The target was a glutaredoxin domain-containing protein from wheat (Triticum), with this sequence: MVSSTNEVRRTVQERPVVVVGRPECCLAVVARHLLLRQGVNPAVLEVSYDADPATLVYALRSKDDNTKLVTDVAFPVVFVGGRLLGGLDRLITMHIAEELVPLLRQAGALWL

Its binding site was mostly helical, and was met by a three-helix minibinder of 72 residues that started as: DEDDRDKREIIREVAEELIEIVMEEAEESDDRRAAIELIIEFLEQFKSEDTSEDMQEFFRILIEMLLEKMDS

Folding the sequences together gives this model.
Amino acid sequence: MVSSTNEVRRTVQERPVVVVGRPECCLAVVARHLLLRQGVNPAVLEVSYDADPATLVYALRSKDDNTKLVTDVAFPVVFVGGRLLGGLDRLITMHIAEELVPLLRQAGALWL
Amino acid sequence: DEDDRDKREIIREVAEELIEIVMEEAEESDDRRAAIELIIEFLEQFKSEDTSEDMQEFFRILIEMLLEKMDS
């Protein structure tokens, strides 16, 4: 089931964590499971197979982070607290640095 | 915590978490070996980036474990 850009935008604004990927993307499933192990059940959205991640991210940029163009992002793309976090590599980086759980809590994704 | 020993343990723990997740996803695939190879190929692309030593060690450990699983 493919989501439109407007559906993605709405979900990013409504859910504390959103994972966006192409249909049948195994890496998006990996990202989801990593978040689940932290206690977060993200919204997982699929976009058109030929969607460009940089174009999507630019279209979804919040007013708070309109100062930077992101051109080296790849699906799956993760949003936390309505802001772009990055791809799976960024999620892993944050987790190893022990910064992921604090970020998730700050975004309201964890009830502690 | 900034203890270097603790960070290495965290890296290993995260790599083990990822292995569990990847193997579960691979078992659901039509071709387990091909699924693992795609994930390894994804991970390999980060070796050509300016990544921190912690991430380089993470990818090294993870890829080694995946290669072992692929051959078993």

On the target, one stretch of the site supplied C26, L27, V29, V30, H33, L34 and the basic R37. A second supplied L88, I92, T93, H95 and I96, along with the acidic D89 and E98. The binder's first helix spanned both stretches, its second touched target L27, L88 and D89, and its third lay against target I92, T93 and I96. All structures and effects on binding described here were computed, and none was measured at the bench. Each mutant was made from, and compared with, the best design up to that point, which I call the working design.

The first mutation, E20->D, shortened a glutamate in the binder's first helix that formed a salt bridge with target R37. For this mutant, binding was expected to be on par with the working design's, and E20 stayed. The aspartate kept the charge but, being a methylene shorter, hardly reached R37. That bridge was probably contributing little.

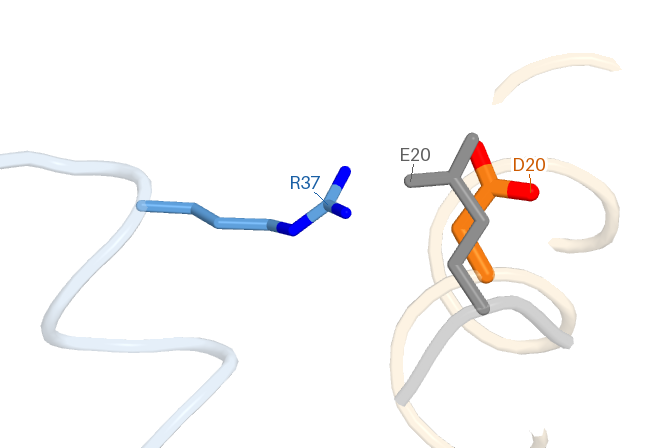
E20->D beside target R37, with the old side chain in gray, the new one in orange and the target in blue. Each close-up shows one of several predicted models, with close polar atoms joined by dashes; a bond that most other predictions lack is treated as absent in the text.

I39->G removed a side chain from the second helix that only grazed target C26 and L27. Predicted binding dropped, and the mutant could not be placed on the target with confidence. So faint a contact seems too little to account for that. More likely, glycine's flexibility and the missing bulk loosened the helical bundle.

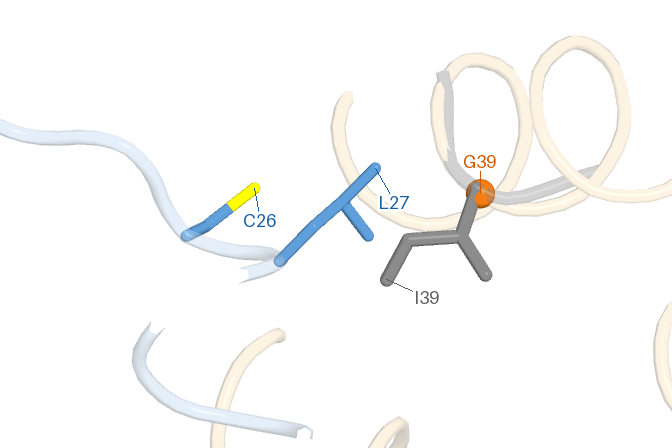
I39->G with target C26 and L27.

V22->P replaced a first-helix valine that lightly brushed target V30. The computed outcome was a large loss of binding, and no reliable arrangement of the complex emerged. Proline has no amide hydrogen to donate and tends to kink a helix, so it presumably distorted the one that carried much of the interface.

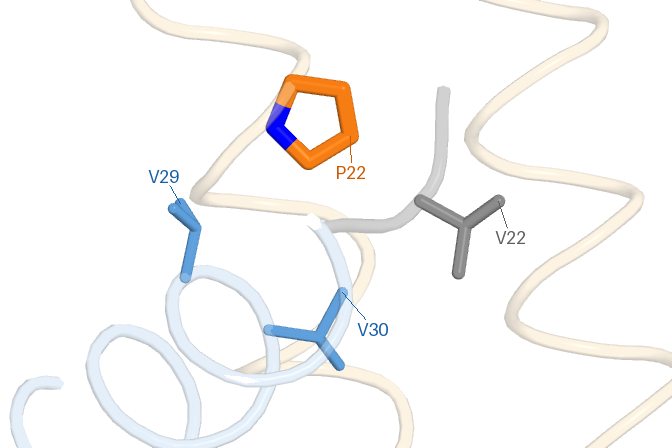
V22->P, laid onto the working design's pose, with target V29 and V30.

E17->R reversed the charge of a first-helix glutamate that lay against target R37, formed a salt bridge with it, and hydrogen-bonded to target H95. This mutant was expected to bind far more weakly than the working design. Its position on the target was uncertain, but an arginine there would plausibly repel R37 while giving up the carboxylate that accepted the bond from H95.

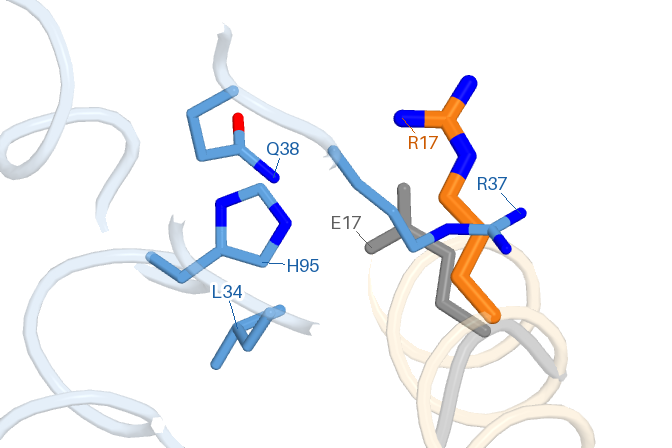
E17->R, laid onto the working design's pose, with target L34, R37, Q38 and H95.

I10->R changed an isoleucine early in the first helix that rested on target I96 and E98. Predicted binding rose sharply, and the mutant became the working design. The arginine still lay against I96, but added a salt bridge to E98 and hydrogen bonds to the backbone of target H95 and I96. It probably suited this edge of the site because its long stem could cover a hydrophobic side chain while its guanidinium reached carbonyls exposed at the end of a target helix. Elsewhere, binder E25 lost touch with target C26.

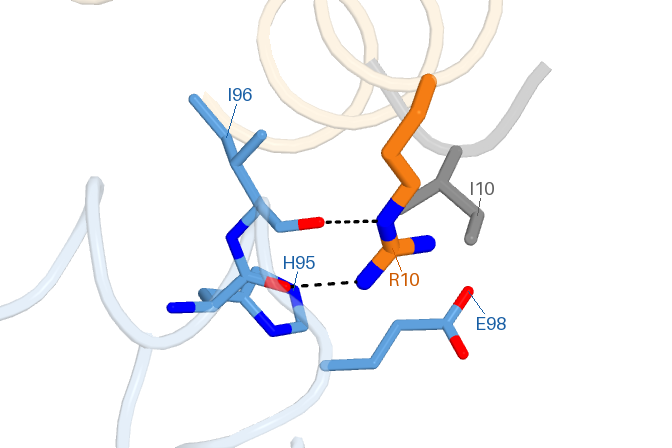
I10->R with target H95, I96 and E98.

With R10 in place, I21->Y altered a first-helix isoleucine nestled among target V30, H33, L34 and R37. The modelled result was a loss of binding. Tyrosine kept the last three contacts but left V30. Binder E17 and E20 both lost their salt bridges to target R37, and binder L18 shifted from target L34 to V30 and I92. The ring seems to have been too big to fit without disturbing its neighbours.

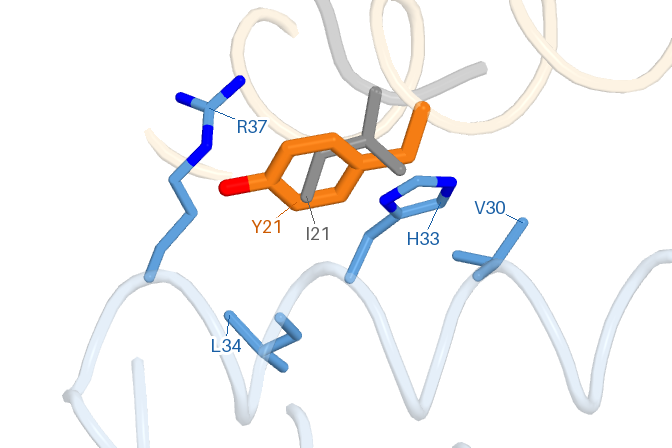
I21->Y with target V30, H33, L34 and R37.

E25->L exchanged a glutamate farther along the first helix, which leaned on target V29, for a hydrophobic residue of similar size. Here the expectation was stronger binding than the working design's, and L25 was carried forward with R10. The leucine touched target V30 and H33 as well as V29. This largely nonpolar patch likely preferred a hydrocarbon to a carboxylate, which is costly to strip of water.

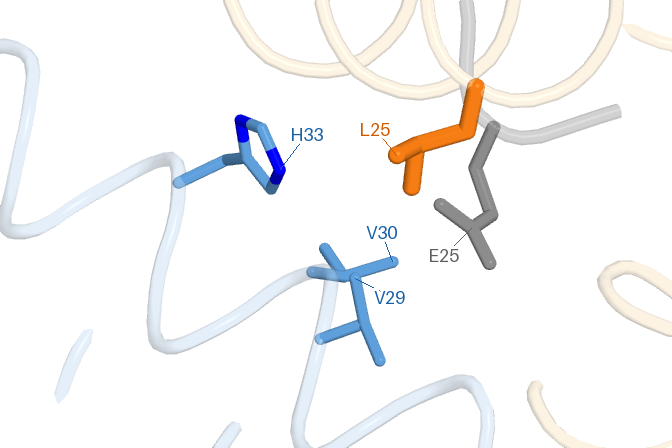
E25->L with target V29, V30 and H33.

I21->F returned to the isoleucine seated among target V30, H33, L34 and R37, this time with a ring lacking the hydroxyl. Computed binding fell steeply. The phenylalanine lay on target V29, V30 and H33, away from L34 and R37. Binder L25 lost target V29 and V30, and binder E20 lost its salt bridge, although binder L18 picked up target V30. The ring apparently competed with L25 for the same surface. Taken together, the two aromatics suggested a problem of size and shape.

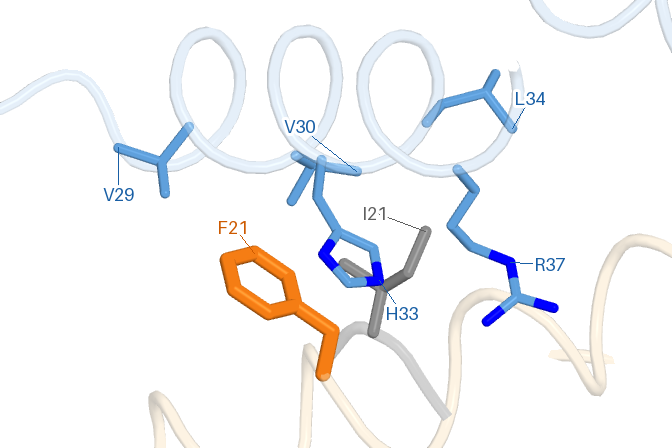
I21->F with target V29, V30, H33, L34 and R37.

I39->L swapped the second-helix isoleucine, by now resting on target C26, for its isomer. The predicted outcome was a loss of binding. Leucine touched C26 too, so the contacts did not explain the difference. As both glycine and leucine fell short, isoleucine's particular shape may have mattered within the bundle.

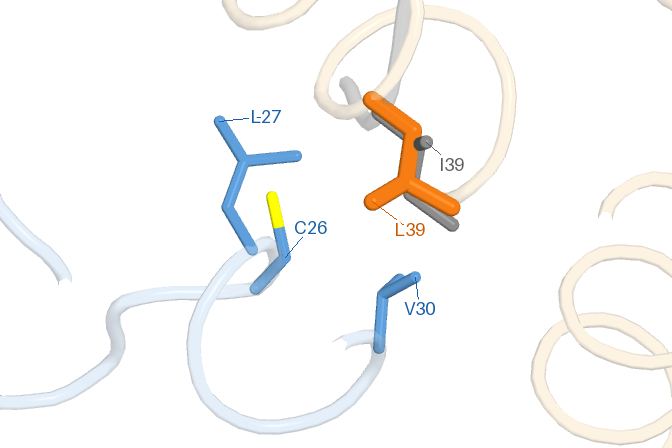
I39->L with target C26, L27 and V30.

F46->K replaced a second-helix phenylalanine that lay over target L88 and D89. Binding was expected to be about equal to the working design's, and F46 was retained. The lysine gave up L88 but stayed against D89 and formed a salt bridge with it. Binder E17 gained a hydrogen bond to target Q38, while binder L25 traded target V30 and H33 for C26. The new polar interactions may have roughly paid for the lost packing.

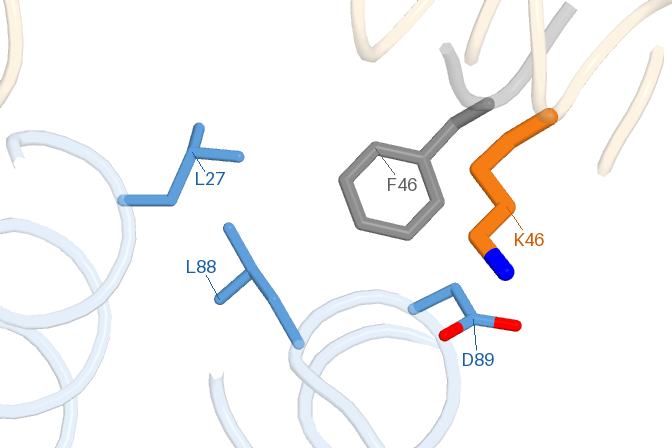
F46->K with target L27, L88 and D89.

E17->R was then made in the design carrying R10 and L25, where the glutamate still touched target R37 and hydrogen-bonded to target H95 but had no salt bridge. Predicted binding dropped heavily, again without a dependable model of the complex. This suggested that the earlier loss involved more than a broken salt bridge, perhaps the bond to H95 or the positive charge placed beside R37.

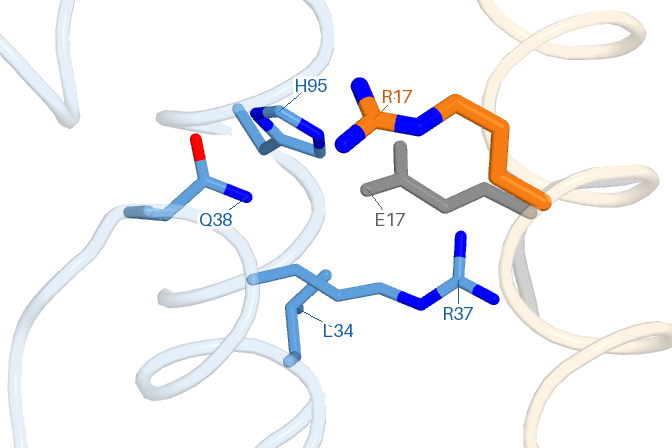
E17->R, superimposed on the working design's pose, with target L34, R37, Q38 and H95.

E24->I changed a glutamate in the binder's first helix that was at this stage salt-bridged to target R37. The calculated effect was weaker binding. Isoleucine found no lasting contact with the target, and the neighbouring binder L25 lost target H33. Position 24 apparently faced a charged partner and offered a hydrophobic side chain little to cover.

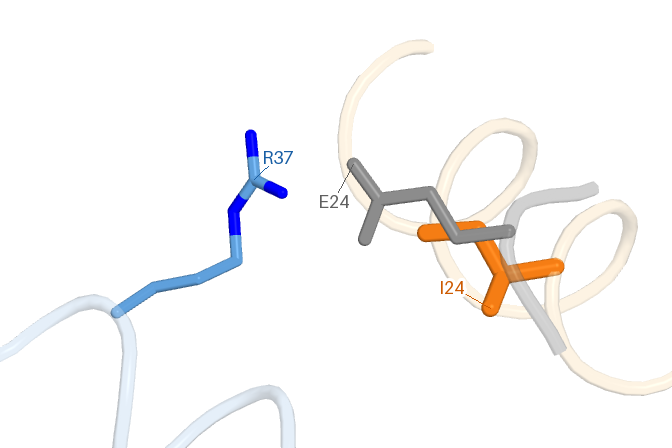
Binder mutation E24->I with target R37.

M55->K replaced a third-helix methionine stretched across target D89, I92 and T93. This mutant was expected to bind less well than the working design. The lysine made a salt bridge with D89 but lost the methionine's packing on all three residues. An ion pair, presumably screened by water, seems to have been poor compensation for uncovering that surface.

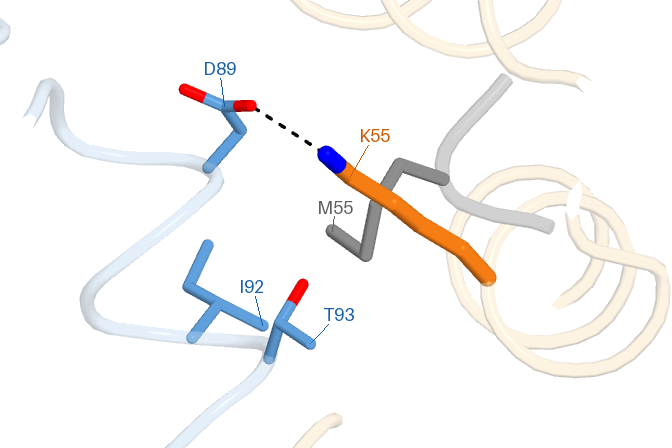
M55->K with target D89, I92 and T93.

V14->H put an imidazole in place of a first-helix valine that sat against target H95 and I96. Modelled binding fell a long way, and the binder had no well-defined placement. The two backbones probably came close enough here to leave no room for a larger, more polar side chain.

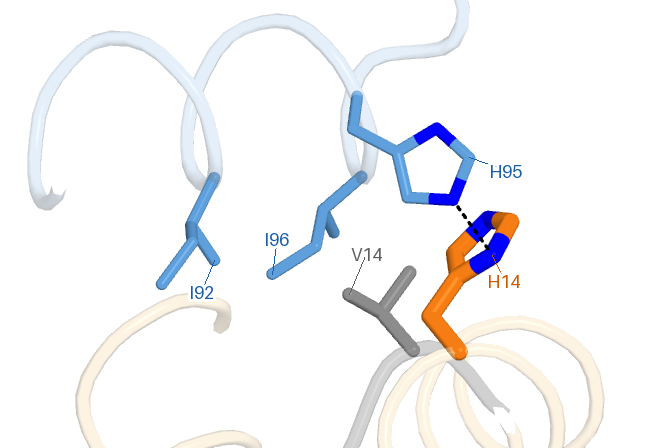
V14->H, laid onto the working design's pose, with target I92, H95 and I96.

L18->I moved the branch point of a first-helix leucine that now contacted target I92. The predicted outcome was a gain in binding, and I18 joined R10 and L25 in the working design. Isoleucine had the same partner, so the contacts gave no explanation. A snugger fit, against the target or within the binder, is only a guess.

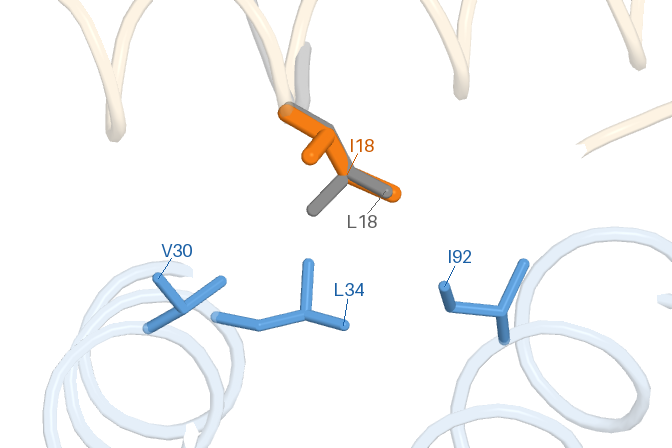
L18->I with target V30, L34 and I92.

E49->H altered a glutamate in the loop between the binder's second and third helices, which had no consistent contact with the target. Binding was expected to be weaker than the working design's. The histidine reached target D72, and binder F42 gained target L88, but binder I39 and F42 both lost target C26, and binder E17 came off target R37. The new contact may have come at the price of a poorer seating overall.

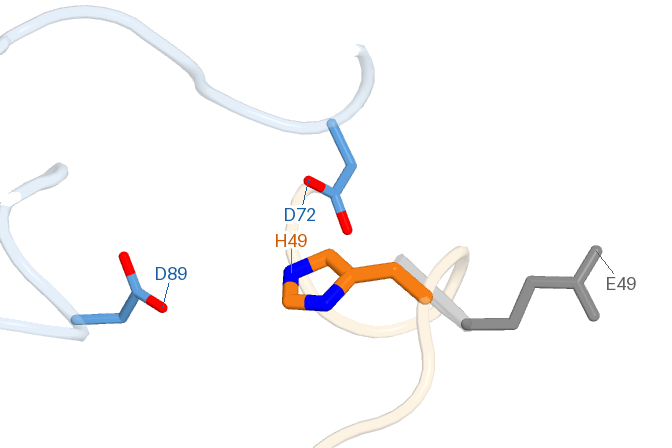
E49->H with target D72 and D89.

S48->K changed the adjacent loop serine, which likewise had no regular partner on the target. Computed binding dropped sharply. The lysine found no partner either, yet binder L43, F46 and F59 lost target L27, L88 and I92 respectively, while binder M55 regained target T93. The serine may have helped shape the turn that positioned both helices, though the contacts alone did not account for so large a loss.

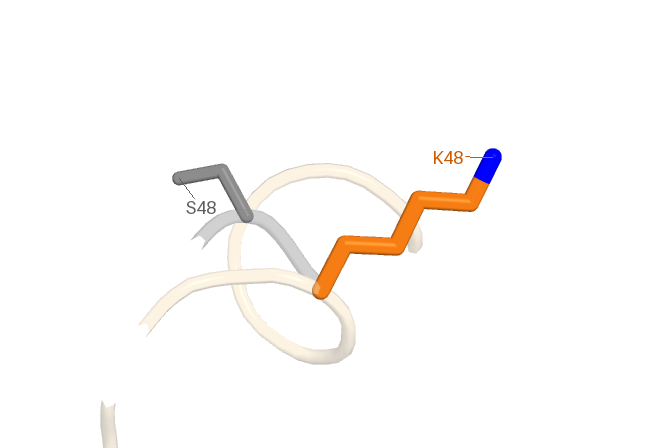
S48->K, with no target residue close enough to be drawn.

Q45->L replaced a second-helix glutamine that skimmed target L27, A74 and F75. The modelled outcome was a loss of binding. Despite those hydrophobic neighbours, leucine settled on none of them. Binder L43, F46 and F59 lost the same contacts as in the previous mutant, while binder L38 gained target C26 and binder M55 gained target T93. Again the effect looked indirect, perhaps a shift of the second and third helices.

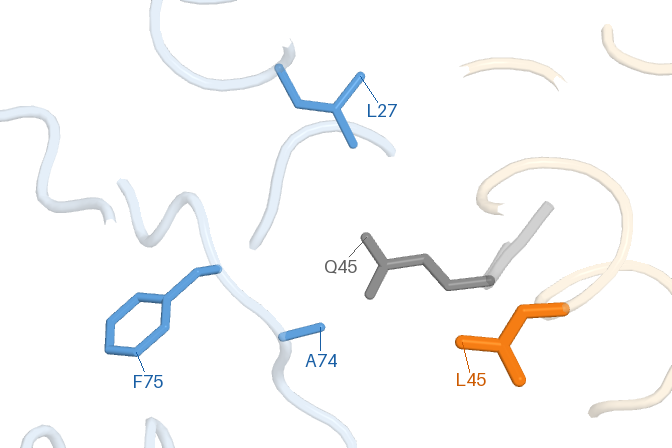
Q45->L with target L27, A74 and F75.

K7->M removed the charge from a lysine near the start of the first helix that made no persistent contact with the target. Binding was expected to match the working design's, so K7 stayed. The methionine just reached target I96, probably too lightly to matter.

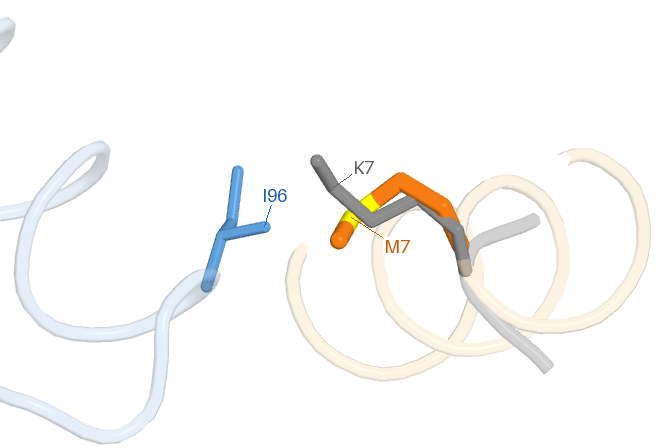
K7->M with target I96.

The best design overall was I10->R/L18->I/E25->L, which had a confidently modelled interface and was predicted to bind far better than the starting design. Its sequence was: DEDDRDKRERIREVAEEIIEIVMELAEESDDRRAAIELIIEFLEQFKSEDTSEDMQEFFRILIEMLLEKMDS

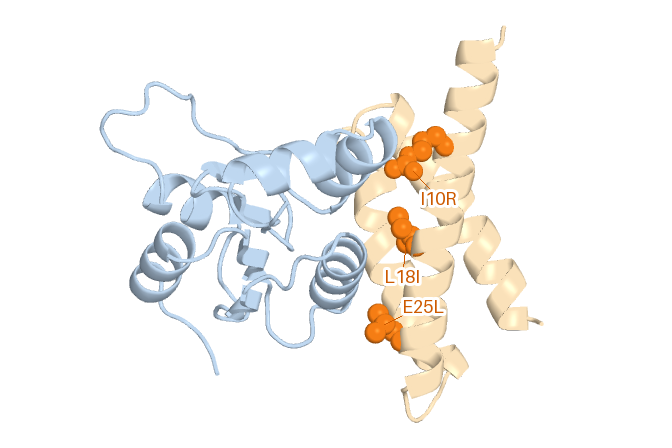
The whole final complex, with the target in pale blue, the binder in pale orange and the side chains of I10->R/L18->I/E25->L as orange spheres.

Against this target, the predictions favored a first helix with an aliphatic stripe: binder V14 on target H95 and I96, binder I18 on target I92, binder I21 among target V30, H33, L34 and R37, and binder L25 on target V29, V30 and H33. Alongside it they favored acids facing target R37, with binder E17 also bonding to target H95 and binder E24 forming a salt bridge, while position 20 accepted either acid. At binder position 10 they strongly favored arginine. In the final model it hydrogen-bonded to target H95 and the backbone of H95 and I96 without the bridge to E98, so those bonds may be its more lasting contribution.

The other two helices supplied mainly hydrophobic cover. The predictions preferred binder I39 on target C26 and binder M55 on target D89 and I92 to the replacements tried, whereas position 46 took either phenylalanine or lysine beside target D89. Binder F42, L43, F58 and F59, like I11 in the first helix, also lined the interface but were never varied. The predictions argued against rings at binder positions 14 and 21, a positive charge at 17 or 55, proline or glycine at the helical positions tested, and hydrophobic replacements at 24 and 45 that found nothing to cover. They also favored keeping binder S48 and E49, which seemed to influence the fit without holding on to the target themselves.